Designing a minibinder against a Bartonella DUF7000 family protein

The target is a DUF7000 family protein from unclassified Bartonella.

Target sequence: MTDINKIIAAYSEQLKNPQIKAAYQYLIKFMMRLKGLFIRAEGENFTFGNVSPGYMDYSYFPFYNALVKQHGLRFGIVLNHQNMAFELWLMGQNMMIQKKFWRLFKTSPWMQNYSTMPRYSALEVQLLNQPDFNHEKELMENILQNALQYIGEILVFIESNTQT

Starting binder: NYYYMTEAEFKRKRQYLLSKYDALDAERDRLKAKKNPDQKAIKRVQRKMKTVAKQYDALVARFDSQ

Predicted complex (target, then binder):
């Protein structure tokens, strides 16, 4: 049984370091600028949702085209705060959709290292780790290009492995 | 409401619901594979699967929002 006051005290102690707040604010604003880049590059092909800041775990923005939407799926560009890595997720609108597509993807090259279904997704790929935020323009372009390559492969796979 | 679900408790509850769903999914497949499938029994299993899936979604939402 966990005392909520103990948890809050731990949180407050960490916030005495002003770099924590500054880093989080930067990362959320970075995600907003990154969404802007994606819209400029792919806004005619995808519908984009709002950035979700998360709870210091995953910040992301969702997007979809007609193919994934008809299956109850959506993509996400995800910042994994604990690993400090950018990821591409394919998420279901509910558990039934997530599990259906997890079963489809779990033997694919993308999911080789996953023995169990991820918590929030049917598919996850790493776009970039160890990001250098001091070279933000290059970082964002690398995330975009890696994402577009995987998105293209995933869309072809979905079309080839699903019917109607 | 003042007590958090620990990550260990969440993982245990998540695994239980996933296992329950998998068992129902296997039963549905077994029923569908019969020469004369019992559509009433299949629908009953499908309703149970829906209920477990909703419980799973609620578990995840609760853990994320606590």
């Amino acid at each position: 049984m966990t005392d909520i006051n103990k948890i809050i005290a731990a949180y407050s102690e960490q916030l005495k370091n002003p770099q924590i707040k500054a880093a989080y604010q930067y990362l959320i604003k970075f995600m907003m600028r990154l969404k802007g880049l994606f819209i400029r590059a792919e806004g005619e092909n995808f519908t984009f949702g709002n950035v979700s800041p998360g709870y210091m775990d995953y910040s992301y923005f969702p997007f979809y085209n007609a193919l994934v939407k008809q299956h109850g799926l959506r993509f996400g560009i995800v910042l994994n705060h604990q690993n400090m890595a950018f990821e591409l997720w394919l998420m279901g609108q509910n558990m039934m959709i997530q599990k259906k597509f997890w079963r489809l993807f779990k033997t694919s090259p993308w999911m080789q290292n996953y023995s169990t279904m991820p918590r929030y997704s049917a598919l996850e790929v790493q776009l970039l780790n160890q990001p250098d935020f001091n070279h933000e323009k290059e970082l964002m372009e690398n995330i975009l290009q890696n994402a577009l390559q995987y998105i293209g492969e995933i869309l072809v796979f979905i079309e080839s492995n699903t019917q109607t | 409401n003042y007590y958090y679900m620990t990550e260990a408790e969440f993982k245990r509850k998540r695994q239980y619901l996933l296992s329950k769903y998998d068992a129902l999914d296997a039963e549905r497949d077994r029923l569908k594979a019969k020469k004369n499938p019992d559509q009433k029994a299949i629908k009953r299993v499908q309703r149970k699967m829906k209920t477990v899936a909703k419980q799973y979604d609620a578990l995840v939402a609760r853990f994320d929002s606590q």

All structures and effects on binding here are computed estimates, and none has been tested experimentally.

Changing V to I at position 60 probably improves binding. This residue on the binder's second helix rests against target Y120 both before and after. Isoleucine adds one carbon, which may fill the space beside the aromatic ring more snugly. This mutant becomes the baseline.

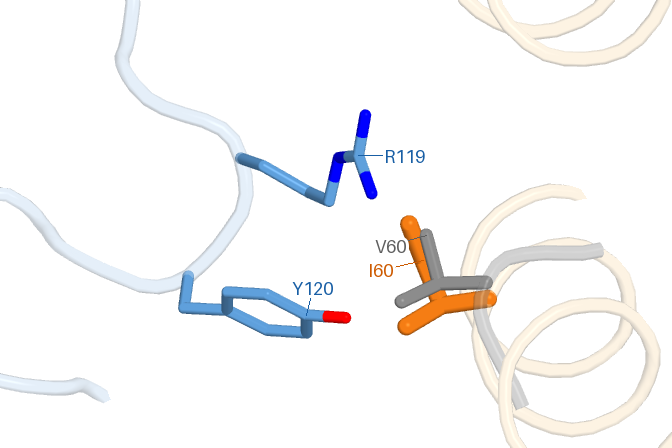
V to I at position 60 near target R119 and Y120, with the old side chain gray, the new one orange and target residues blue. Only one of the repeated predictions is pictured each time, with dashes for its possible hydrogen bonds; the text follows the consensus of the predictions, so the two can differ.

If D is changed to N at position 64, binding is likely to be comparable. Either side chain, near the end of the second helix, lies against target Y120 and hydrogen bonds to it, so that contact seems not to need a charge. The baseline keeps D64.

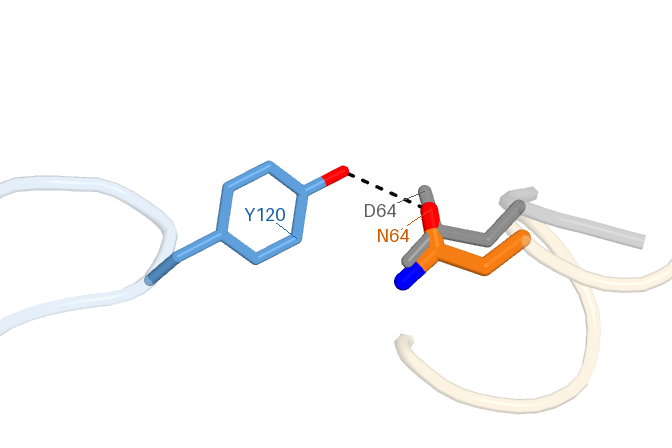
D to N at position 64, beside target Y120.

For the mutant with K to R at position 54, the predicted strength of binding persists. Neither residue makes a lasting contact with the target from this second-helix site, and the positive charge is conserved. K54 stays.

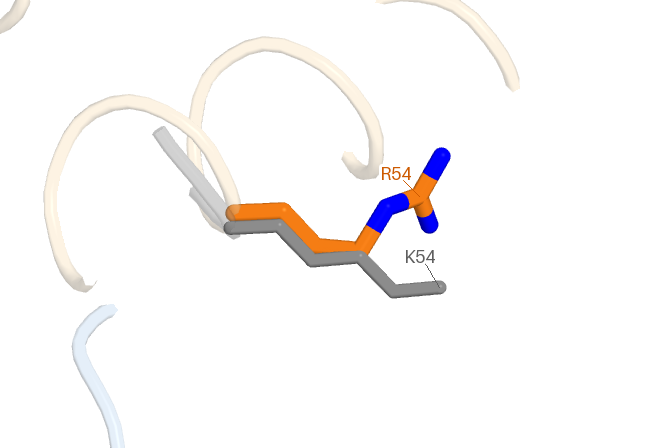
K to R at position 54, with no target residue close enough to draw.

Bearing R to Q at position 14, D to E at position 57 and F to L at position 63, the binder is predicted to bind far less strongly. In the baseline, R14 hydrogen bonds to the backbone of target M117 and P118, D57 does the same with target M95, and F63 grazes target R119. The mutant cannot be placed reliably on the target. Disrupted backbone bonds are a plausible cause, since they demand precise reach, but no single change can be blamed. All three are dropped.

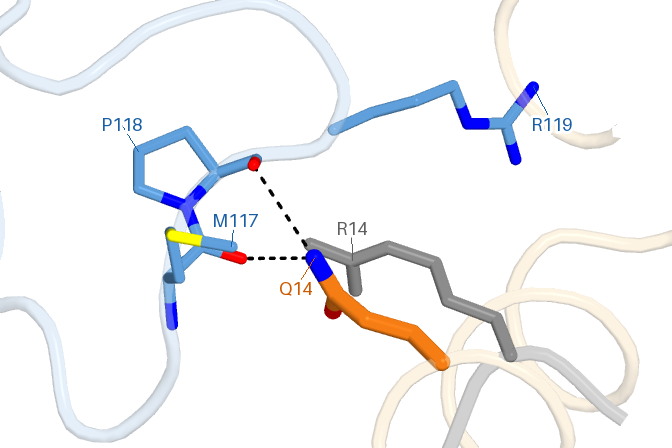
R to Q at position 14, with target M117, P118 and R119.

Versus the baseline, the mutant with K to Y at position 11 is probably the weaker binder. Neither side chain at this first-helix position holds a steady contact with the target, so the contacts don't explain the loss. The tyrosine is not kept.

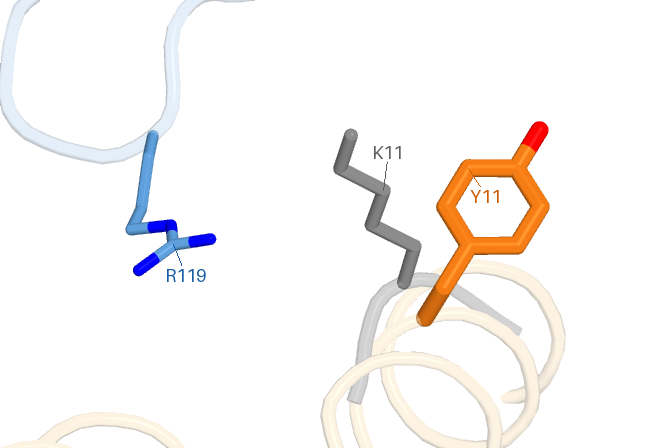
K to Y at position 11, near target R119.

Changing F to L at position 10 probably strengthens binding. The smaller leucine on the first helix still leans on target R119, but contacts shift elsewhere. Binder I60 now reaches target R119 and binder R62 meets target Y55, while binder K50 and D64 let go of target M96 and Y120, respectively. Binder R14 also comes close to the like charge of R119. Leucine may let the helices settle better overall despite these costs. This is the new baseline.

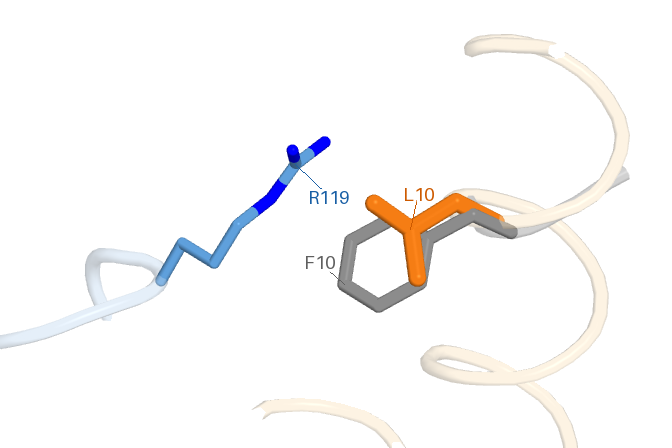
F to L at position 10, beside target R119.

With Y to G at position 2 and A to G at position 53, binding is likely to be about the same. Position 2 sits in a loop and has no steady target contact either way. On the second helix, losing the A53 methyl removes packing against target M96 and leaves only a brush with M95. Binder D64 regains target Y120 while binder R62 loses target Y55 and D57, so gains and losses may cancel. Neither glycine is kept.

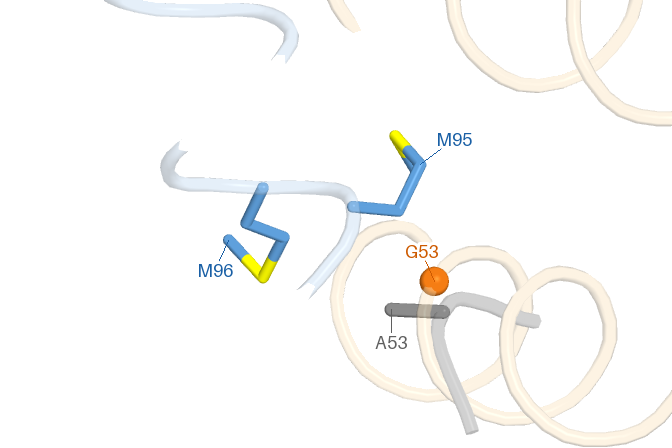
A to G at position 53, with target M95 and M96.

For the mutant with K to E at position 11, computed binding strength holds steady. Glutamate forms a salt bridge with target R119 that lysine could not, while binder R62 loses a hydrogen bond to the backbone of target Y58. A new ion pair need not bring a net gain, and the baseline is unchanged.

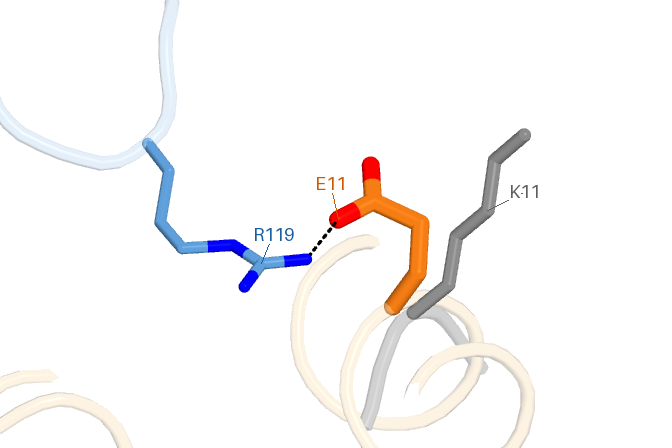
K to E at position 11, beside target R119.

Carrying both K to E at position 11 and F to Y at position 63, the binder is expected to bind more strongly. E11 again pairs with target R119. On the second helix, F63 lies against target Y58, Y60, W89 and Y120, whereas Y63 only skims R119 and Y120. Binder R62 loses its contacts in that area, but binder D64 recovers target Y120 and binder E7 packs against target R119. Since E11 alone is neutral, the tyrosine seems to matter, by itself or in combination. Both changes enter the baseline.

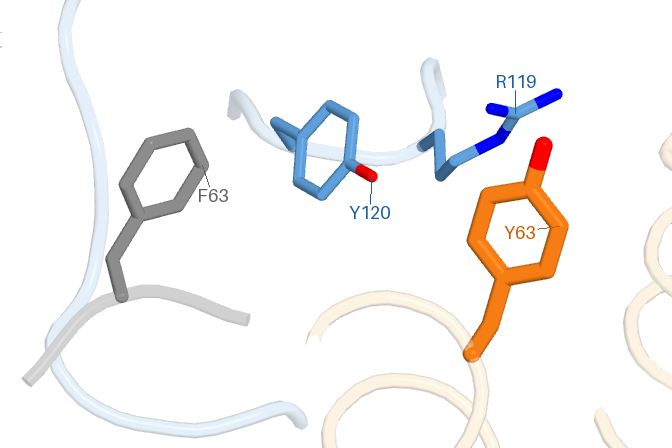
F to Y at position 63 near target R119 and Y120, with the old binder laid onto the new pose.

Against this baseline, the mutant with D to N at position 64 is probably an equally good binder. Once more the amide preserves both the packing and the hydrogen bond with target Y120, as suits a side chain so similar in shape. D64 stays.

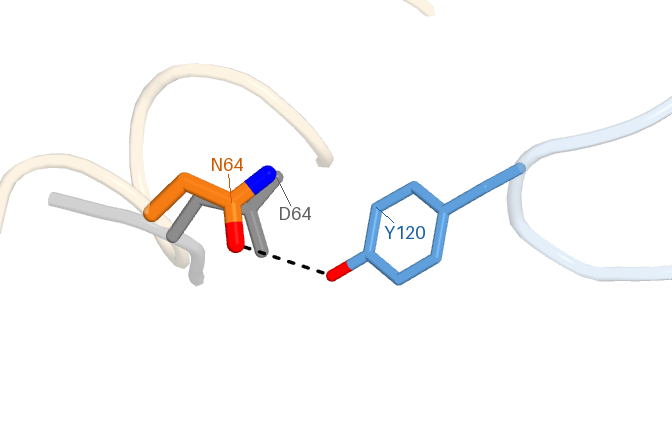
D to N at position 64, next to target Y120.

Changing R to E at position 14 and D to L at position 64 probably impairs binding. E14 gains a salt bridge with target R119 but gives up arginine's hydrogen bonds to the backbone of target M117 and P118. R119 also loses its bridge to binder E11 and its packing with binder E7. L64 still touches target Y120 but cannot hydrogen bond to it. Either change could be responsible, and neither is kept.

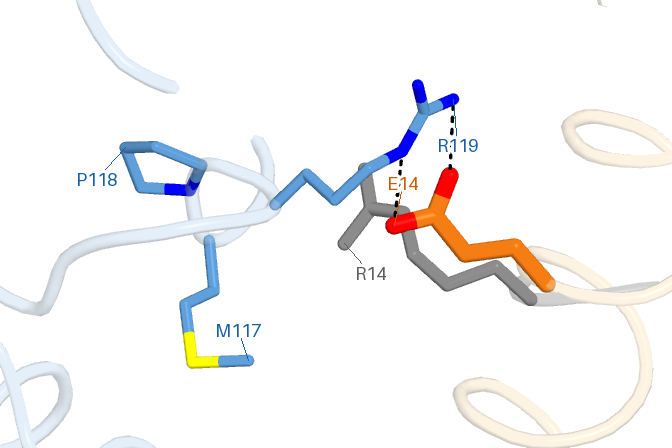
R to E at position 14, with target M117, P118 and R119.

If D to Q at position 25, Y to I at position 56 and I to Y at position 60 are made together, binding is likely to be far poorer. In the baseline, D25 pairs with target R103, Y56 lies on target M95 and I60 on target Y120. The mutant has no trustworthy bound arrangement, so its contacts are unknown. Lost charge, a lost ring or crowding at position 60 could each contribute. The baseline stands.

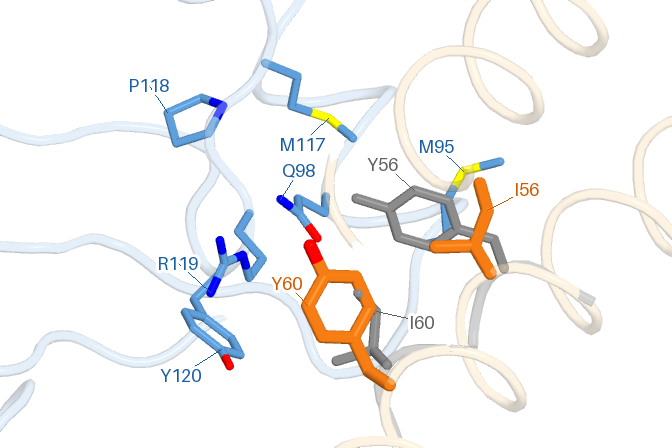
Y to I at position 56 and I to Y at position 60, laid onto the earlier design's pose, with target M95, Q98, M117, P118, R119 and Y120.

For the mutant with E to D at position 11, D to Q at position 57 and Y to H at position 63, predicted binding strength shrinks sharply. D11 keeps the bridge to target R119, and H63 remains marginal. Q57 still sits against target N94 and M95 but lacks the hydrogen bond to the M95 backbone. Binder R14 also loses its bond to target P118, and binder E7 its packing on R119. Position 57 is again a suspect, though not isolated. Nothing is carried forward.

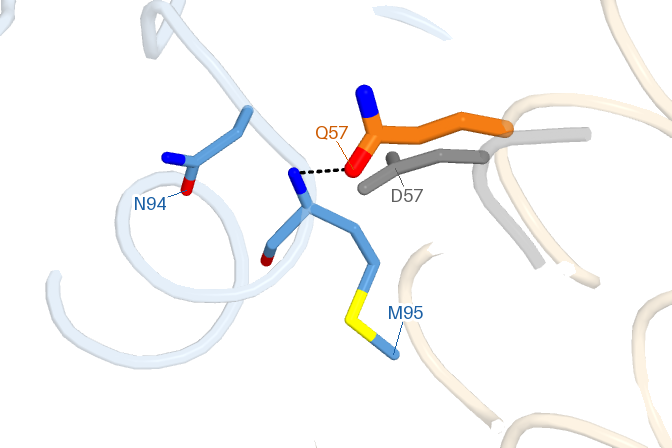
D to Q at position 57, with target N94 and M95.

Bearing E to F at position 7, the binder is modelled to bind less strongly. The ring on the first helix still contacts target R119, but the salt bridge is gone, which likely contributes. Binder L10 and D64 also lose packing, and new contacts from binder Y56 to target M117 and binder Y63 to target R119 apparently don't compensate. E7 stays.

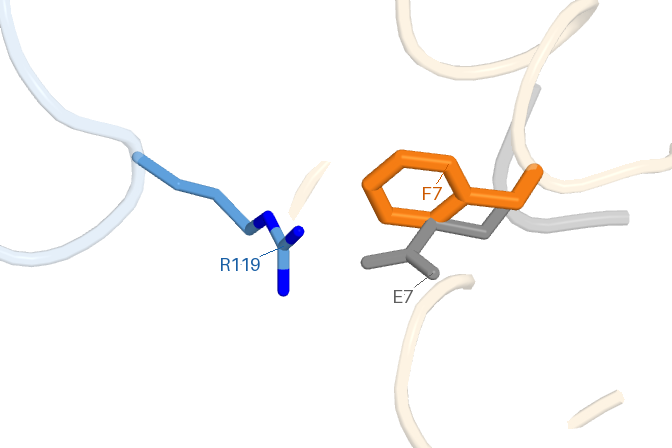
E to F at position 7, beside target R119.

Compared with the baseline, the mutant with E to G at position 7 and L to F at position 10 is probably the weaker binder. Glycine loses both the salt bridge and the packing with target R119, and it generally destabilizes helices. F10 still touches R119 but reverses an earlier gain, so both changes may cost something. Both are dropped.

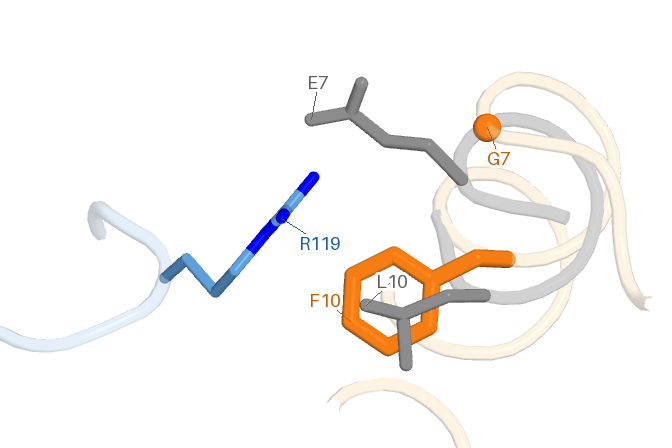
L to F at position 10 and E to G at position 7, with target R119.

Changing S to A at position 19 probably makes no difference to binding. Alanine suits a helix, but neither residue engages the target from this spot on the first helix. S19 remains.

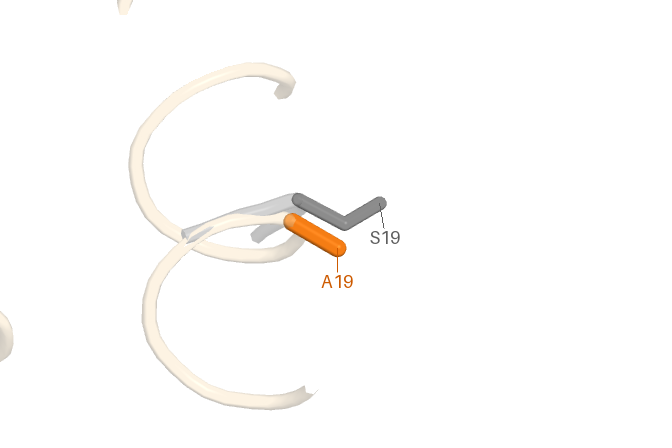
S to A at position 19, with no target residue near enough to show.

With R to E at position 14 and D to E at position 25, binding is likely to be poorer. E25 preserves the salt bridge with target R103. E14 again trades backbone hydrogen bonds for a bridge to target R119, which again loses its bridge to binder E11 and its packing with binder E7. The repeated pattern points toward position 14, although it is never changed alone. The baseline is retained.

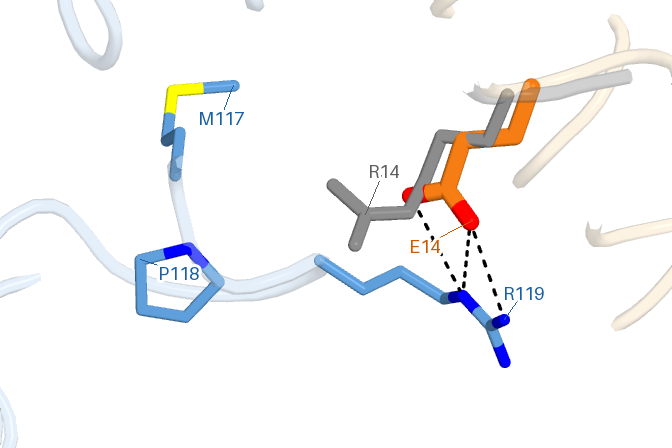
R to E at position 14, near target M117, P118 and R119.

For the mutant with A to P at position 23, K to Q at position 34 and D to N at position 64, predicted binding strength grows. Position 23 in the first helix and position 34 in a loop have no steady target contact before or after, and N64 keeps the hold on target Y120. Target R103, however, swaps its bridge with binder D22 for one with binder D29 and packs against binder D25. Proline may bend the helix to allow this, but neither it nor Q34 is tested alone. All three join the baseline.

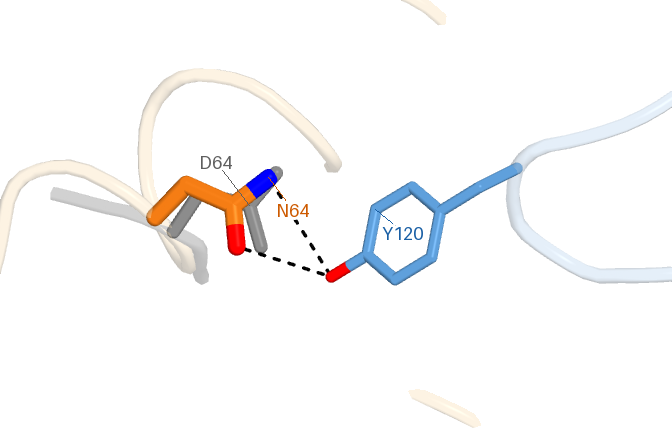
D to N at position 64, with target Y120.

Bearing L to I at position 18, the binder is expected to bind with unchanged strength. Leucine on the first helix only grazes target M95, K99 and M117. Isoleucine grazes the latter two, while binder A53 picks up M95. Such light contact seems to tolerate either shape, and L18 stays.

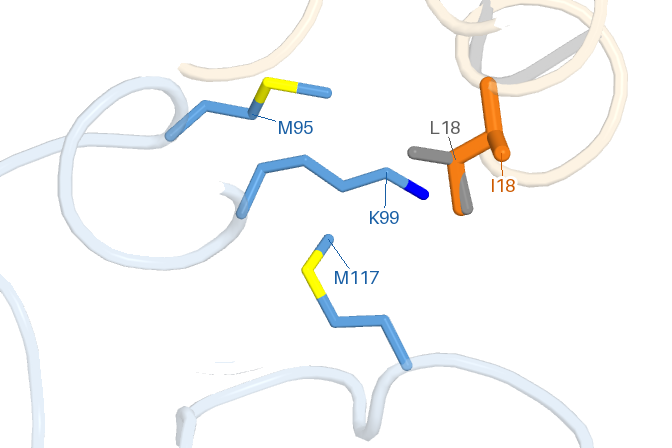
L to I at position 18, with target M95, K99 and M117.

The best design overall carries L10, E11, P23, Q34, I60, Y63 and N64, and is predicted to bind far better than the start, with a confidently modelled interface.

Final binder: NYYYMTEAELERKRQYLLSKYDPLDAERDRLKAQKNPDQKAIKRVQRKMKTVAKQYDALIARYNSQ

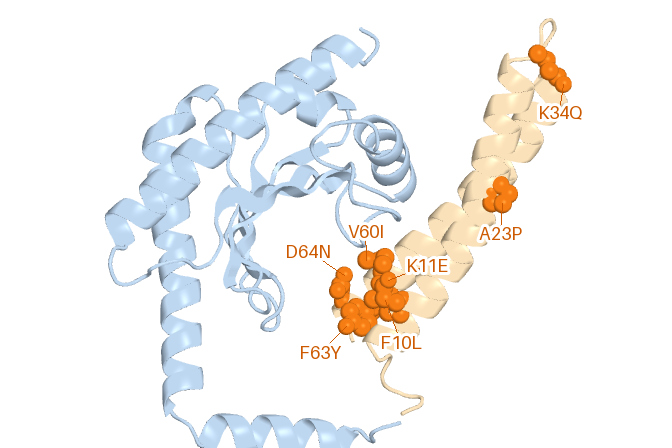
The final complex, with the target pale blue, the binder pale orange and side chains that differ from the start as orange spheres.

The predictions favor a binder that surrounds target R119 with glutamates at positions 7 and 11 and leucine at 10. They also favor arginine at 14, whose hydrogen bonding to the target backbone seems to outweigh the nearby like charge. Further along the first helix, acidic residues at 22, 25 and 29 meet target K99 and R103.

Around target M95 and M96, the favored design supplies packing from Y21, K50, A53 and Y56, plus a short hydrogen bond acceptor, D57, for the M95 backbone. Target Y120 is best served by isoleucine at 60 and either aspartate or asparagine at 64. Binder Y63, P23 and Q34 are supported only in the combinations tried.

The predictions argue against removing the acid at position 7 or putting tyrosine at 11. Combined changes also warn against replacing R14, lengthening D57, or altering positions 25, 56 and 60 together. An added salt bridge is worth judging by the contacts it displaces.